The target is a flavoprotein domain-containing protein.

Target sequence: MIDATRTLALIGSAAGGVEHIRTGLIEPAMARGWRVAVTLTPTAGAWLAASGEVDRITQVTGLPCRIEPRMPSEPSPHPPIDCFLVCPATANTVSKLALGLGDSQAMTTVVEAIGAGTAPVVVFPTVNAAHHRHPAWKSHTSTLQDAGVHLLTGDDLWQPHEPRSGLEQKIPWNLILANLDTHVRPRG

Starting minibinder sequence: SKVIEALKEYKEEAKKNGIKILYDIIQEFLEEAEYNGNISEEFPKIFAAWIKEKLKEYKEALKKQ

Here is the predicted structure of the unmutated complex.
Amino acid sequence: MIDATRTLALIGSAAGGVEHIRTGLIEPAMARGWRVAVTLTPTAGAWLAASGEVDRITQVTGLPCRIEPRMPSEPSPHPPIDCFLVCPATANTVSKLALGLGDSQAMTTVVEAIGAGTAPVVVFPTVNAAHHRHPAWKSHTSTLQDAGVHLLTGDDLWQPHEPRSGLEQKIPWNLILANLDTHVRPRG
Amino acid sequence: SKVIEALKEYKEEAKKNGIKILYDIIQEFLEEAEYNGNISEEFPKIFAAWIKEKLKEYKEALKKQ
Repeated sequence: MIDATRTLALIGSAAGGVEHIRTGLIEPAMARGWRVAVTLTPTAGAWLAASGEVDRITQVTGLPCRIEPRMPSEPSPHPPIDCFLVCPATANTVSKLALGLGDSQAMTTVVEAIGAGTAPVVVFPTVNAAHHRHPAWKSHTSTLQDAGVHLLTGDDLWQPHEPRSGLEQKIPWNLILANLDTHVRPRG
Repeated sequence: SKVIEALKEYKEEAKKNGIKILYDIIQEFLEEAEYNGNISEEFPKIFAAWIKEKLKEYKEALKKQ
């Protein structure tokens, strides 16, 4: 069986850990046989531009790292997508996705993917404990799950800490990558 | 810290000059850095230096209009 290269659409939002997304997620995903097409929220784009990571991501993927919307007459710079991953997803990102708010290229891409339902959509949120307790959190996560979105939650993946606790927690890149492999397999 | 205090000053400068995109970007960074604690130790310095240069660029562009 010859497996065709699969394309991961990786959407990064502005949460701690995103500064490591190239070495933690992108390069390891490529080592697992993914082609990775990256889109960043405007804030994440600014953070990674400041560190030179937008350029490094472009170099390793061989694809444009998208931040701004394209002109209507422009073709999409990314290949067809087999799986969408939002990682990290802020509470704001989760809320926007649940409400269908496409106010950036990153959000529009995922909102459309959820509605189309033609490829798996996986979301890894990095919310704090206050966001996790808010009544909207339950409502928004339920809405996304009902729409078929695969939310990667639970204390073994991400333990929400109290705001201003000063505690650090690393994104579990390898567990996330293992999850992607369960959703996207070649059709024989 | 001195870097966080500098970023707070840059945020107010962006506000005073009506540069909403920089204001929002700095605010989200400060919230993540001070309250959620997940940003690496060296990243705030890199970000603050970049913001300082972007503020100069935006302010110069506004003066030329």

All structures and effects described here come from computation, and none was measured experimentally.

The first design carries F47N, replacing a phenylalanine in binder helix 3 that rests against target W47. The variant is predicted to be a worse binder than the starting design. It has no reliably modelled position on the target, and a small polar amide is probably a poor replacement for an aromatic ring beside tryptophan.

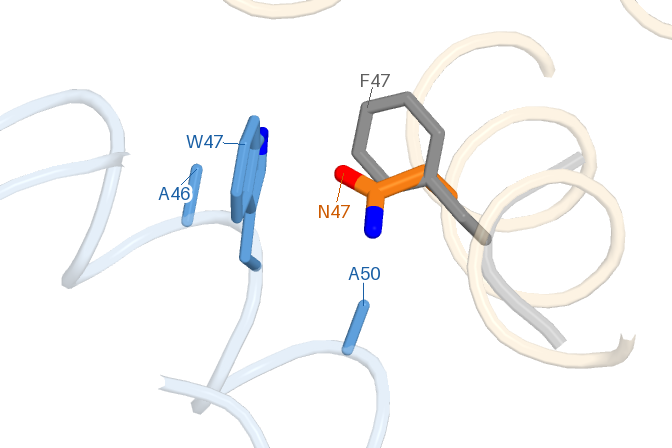
Close-up of F47N near target A46, W47 and A50, with the old side chain in gray, the new one in orange and target residues in blue. Each close-up shows one of several predicted models, with close polar atoms joined by dashes; the description keeps to bonds found in a majority of the models.

I46V shortens a helix 3 side chain that touches target S51. Predicted binding is about the same as for the starting design. Valine still reaches S51, so the extra carbon of isoleucine appears dispensable, but the substitution is not kept.

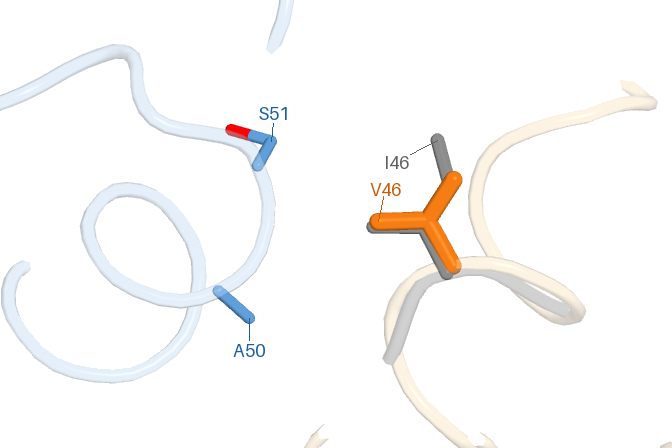
Close-up of I46V with target A50 and S51.

W50E replaces the helix 3 tryptophan lying against target A50. With it in place, the target is predicted to be engaged far worse, and the binder's placement is uncertain. A charged carboxylate is likely ill suited to covering an alanine methyl group.

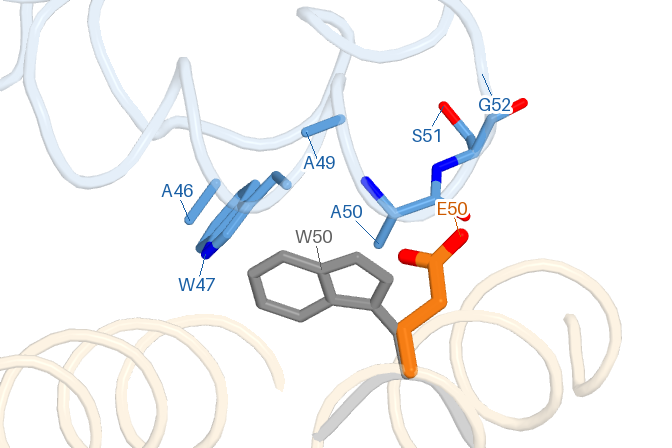
W50E laid onto the earlier design's pose, with target A46, W47, A49, A50, S51 and G52.

S40D alters a binder loop residue whose backbone hydrogen-bonds to target E19. After this substitution, the binder is expected to bind about as before. Aspartate retains the backbone bond and gains side-chain contact with E19, which may offset bringing like charges together. Serine stays.

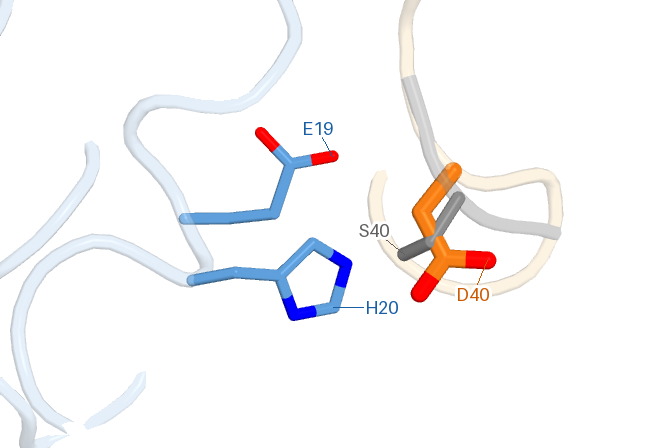
Close-up of S40D with target E19 and H20.

I25V trims a helix 2 residue in contact with target A46. The variant looks neither better nor worse in the prediction. Valine preserves the contact, suggesting that either branched side chain suffices for it, and the starting design remains the best so far.

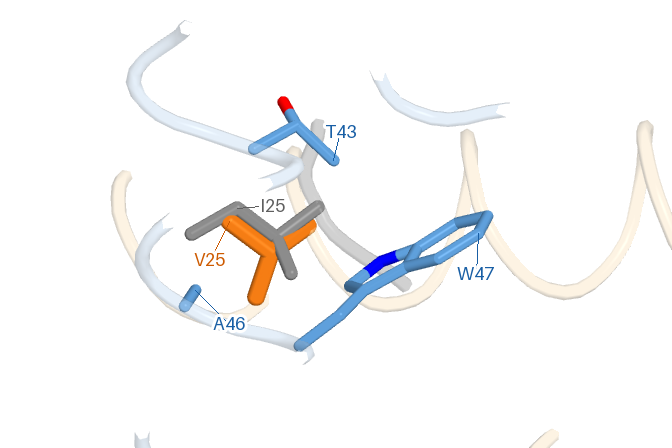
Close-up of I25V with target T43, A46 and W47.

E32L replaces a helix 2 glutamate that lies against target A15, G16 and W47 and hydrogen-bonds to the G16 backbone. Predicted binding is far weaker, with no dependable binding geometry. Leucine offers a nonpolar surface but cannot form the hydrogen bond, a likely cause of the loss.

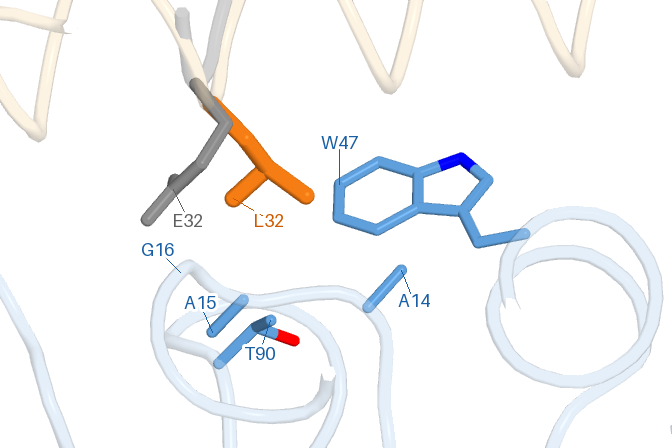
E32L laid onto the earlier design's pose, with target A14, A15, G16, W47 and T90.

E32F puts an aromatic ring in place of the same glutamate, between the target's A15–G16 loop and W47. With phenylalanine there, modelled engagement is far worse, and the arrangement of the complex is unresolved. Any benefit of a ring near W47 apparently fails to compensate for the missing carboxylate.

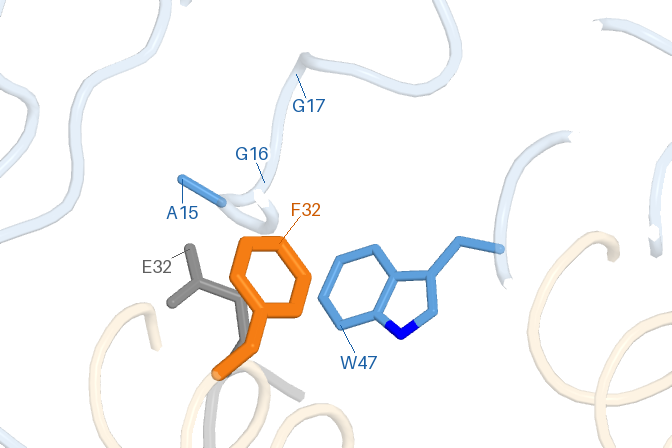
E32F laid onto the earlier design's pose, with target A15, G16, G17 and W47.

E32H exchanges that G16-bonded glutamate for a polar ring. The binder is then expected to hold the target more loosely, though the penalty is smaller than with leucine or phenylalanine. Its placement is again uncertain. Histidine can form hydrogen bonds, but probably cannot reproduce the geometry or charge of glutamate.

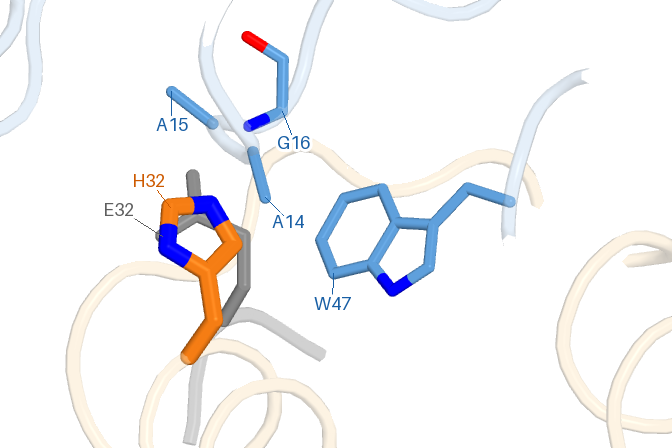
Close-up of E32H with target A14, A15, G16 and W47.

W50L swaps the tryptophan over target A50 for a smaller hydrophobic residue. The variant is predicted to be a worse binder, although less severely so than W50E. No reliable complex emerges, and nonpolar character alone seems insufficient without the broad indole ring.

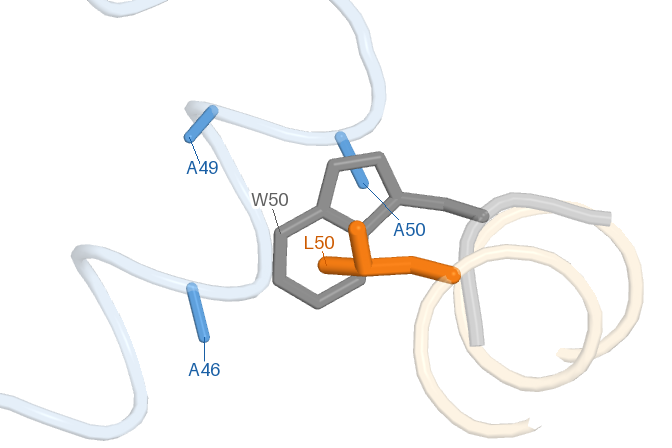
Close-up of W50L with target A46, A49 and A50.

A33Y enlarges a helix 2 residue that has no consistent contact with the target. Predicted binding is far tighter, and this becomes the best design so far. Tyrosine has no consistent target contact either, so direct contacts do not explain the gain. It may help position neighbouring interface residues. Y33 is carried forward.

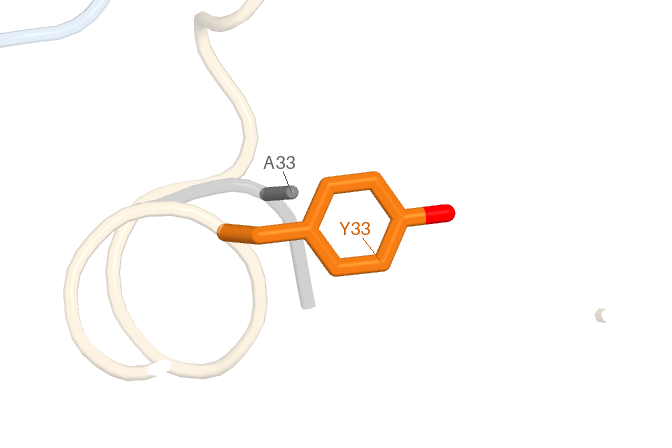
Close-up of A33Y, with no target residue near enough to be drawn.

E32Q, made on the A33Y design, neutralizes the glutamate that touches target A15 and W47 and bonds to the G16 backbone. With it in place, predicted engagement is far worse. Glutamine contacts target A14, A15 and W47 but lacks the G16 bond. Binder N38 now bonds to that backbone and E34 meets target R164, while binder N36 loses its bond to target N128, and S40 and F43 lose packing against target E19. Because glutamine is nearly the same shape as glutamate, the carboxylate itself appears important.

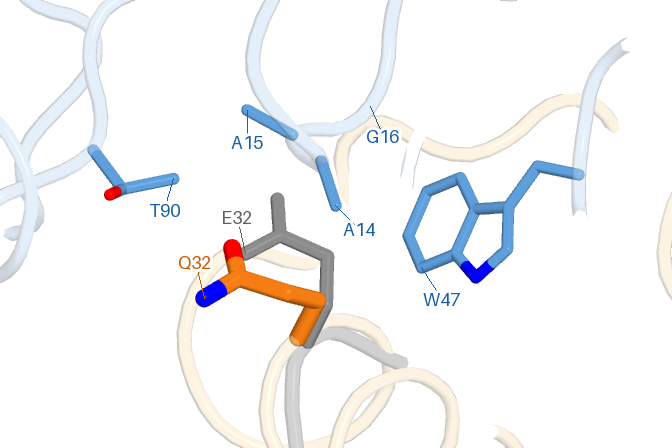
Close-up of E32Q with target A14, A15, G16, W47 and T90.

F47N is next made on the A33Y design, where the phenylalanine still rests against target W47. The binder is expected to bind far more loosely, and it cannot be placed reliably. The aromatic contact seems to matter with or without Y33.

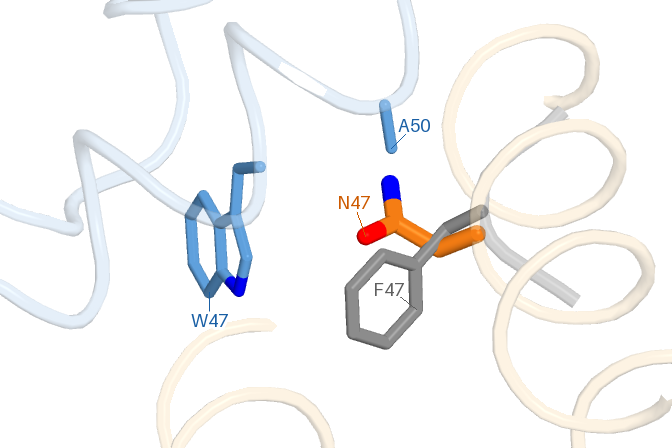
Close-up of F47N in the A33Y design, with target W47 and A50.

S40G removes a serine side chain that, in the A33Y design, touches and hydrogen-bonds to target E19 alongside the backbone bond. The variant is predicted to be a far worse binder. Glycine only grazes E19, and binder N38 loses contact with target W158. The missing hydroxyl and a more flexible loop are both plausible causes.

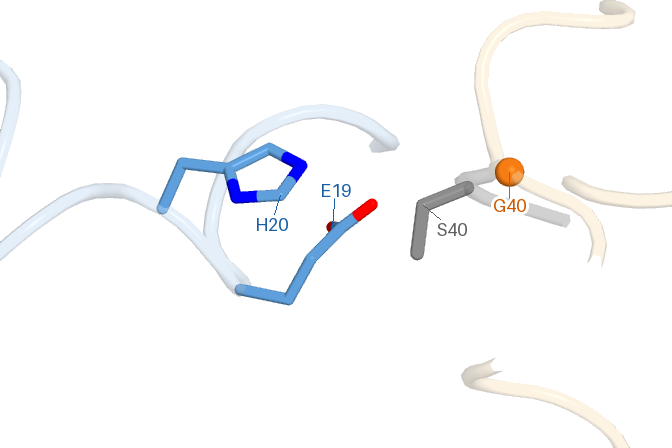
Close-up of S40G with target E19 and H20.

F29A removes a helix 2 ring that lies against target W47. Predicted binding is weaker than for the best design so far. Alanine still touches W47, and other contacts shift: binder Y33 reaches target W47, I39 meets target G16, and E28 bonds to target N92. Binder S40, however, loses its side-chain bond and packing with target E19. The ring probably both covers W47 and helps set the binder's orientation.

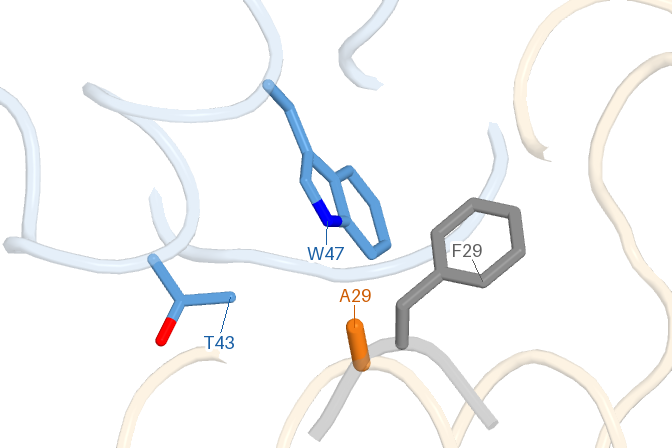
Close-up of F29A with target T43 and W47.

S40D is now made on the A33Y design, where serine bonds to target E19 through both backbone and side chain. With aspartate in place, modelled engagement is far worse and the binding geometry is uncertain. The same substitution was neutral in the starting design, which lacked the side-chain bond. Here it likely trades a useful hydroxyl for repulsion from E19.

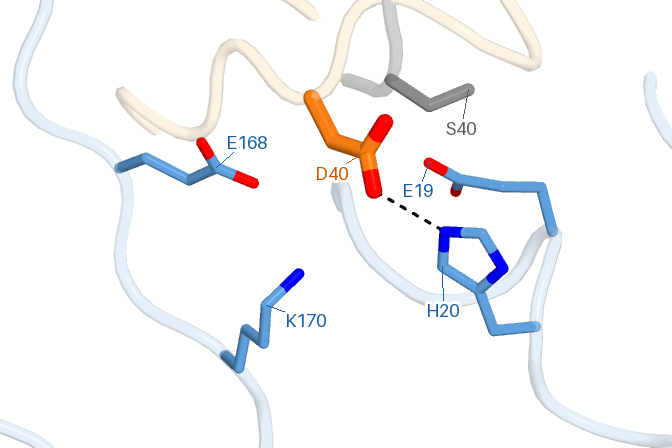
Close-up of S40D in the A33Y design, with target E19, H20, E168 and K170.

W50M replaces the tryptophan, which now spans target A46 and A50. After this change, the binder is expected to bind far more loosely, with no dependable placement. Together with the glutamate and leucine results, this suggests that the alanine-rich surface needs a large, flat side chain.

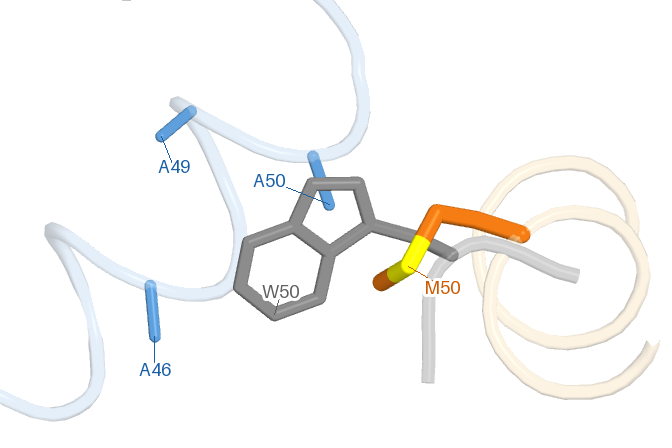
Close-up of W50M with target A46, A49 and A50.

I25H replaces the isoleucine touching target A46. The variant is predicted to be a better binder than the A33Y design. Histidine keeps the A46 contact, extends to target P42 and T43, and hydrogen-bonds to T43. Elsewhere, binder N38 gains a backbone bond to target G17 but leaves W158, binder I46 reaches target A50, and binder F43 leaves target E19. The wider reach and polar bond, which valine did not supply, probably account for the gain. H25 is carried forward with Y33.

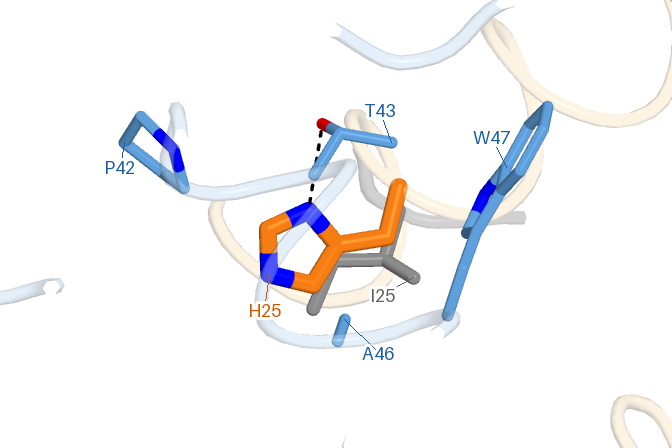
Close-up of I25H with target P42, T43, A46 and W47.

E32A truncates the glutamate that still contacts target A15 and W47 and bonds to the G16 backbone. Predicted binding is far weaker than for the best design so far. Alanine retains only the W47 contact. Binder H25 loses packing against target T43, Y35 trades its backbone bond to target R164 for one to N128, and N36 loses its own N128 bond, although N38 regains target W158. These scattered shifts suggest that glutamate holds much of the interface in register.

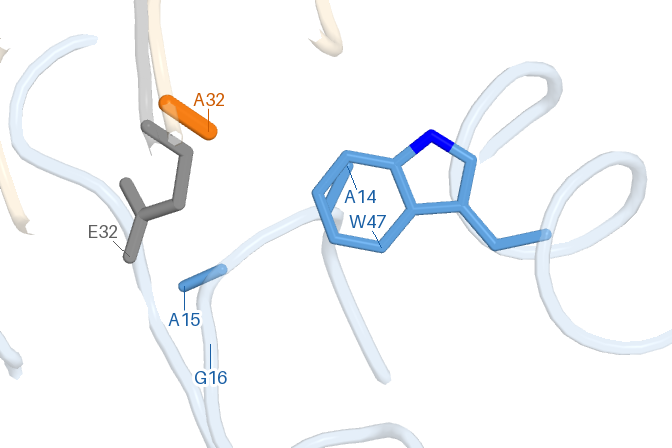
Close-up of E32A with target A14, A15, G16 and W47.

The best design overall is I25H+A33Y, which has a confidently modelled interface and is predicted to bind far better than the starting design.

Final sequence: SKVIEALKEYKEEAKKNGIKILYDHIQEFLEEYEYNGNISEEFPKIFAAWIKEKLKEYKEALKKQ

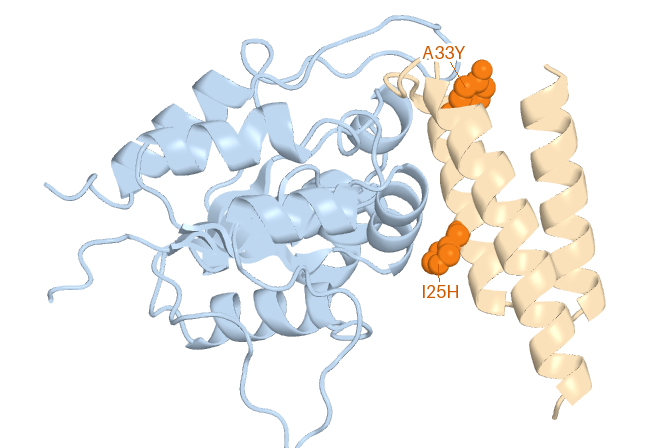
The final complex, with the target in pale blue, the binder in pale orange and the side chains changed from the start as orange spheres.

For this target, the predictions favor aromatic coverage of the helical surface around W47, flanked by well-placed hydrogen bonds. Binder F29 and F47 lie against target W47, while binder W50 covers target A46, A49 and A50. Binder E32 bonds to the target G16 backbone, S40 to target E19, and H25 to target T43. Tyrosine is strongly favored over alanine at binder position 33 despite lacking steady contact. Binder E28, E34, Y35, N36, N38, I39 and F43 also contact the target, but their side-chain requirements are untested.

Valine was tolerated at binder positions 25 and 46 in the starting design, without benefit. The predictions argue against replacing E32, even with glutamine, against smaller or polar substitutes for the rings at positions 29, 47 and 50, and against glycine or aspartate at position 40 once serine's hydroxyl engages target E19.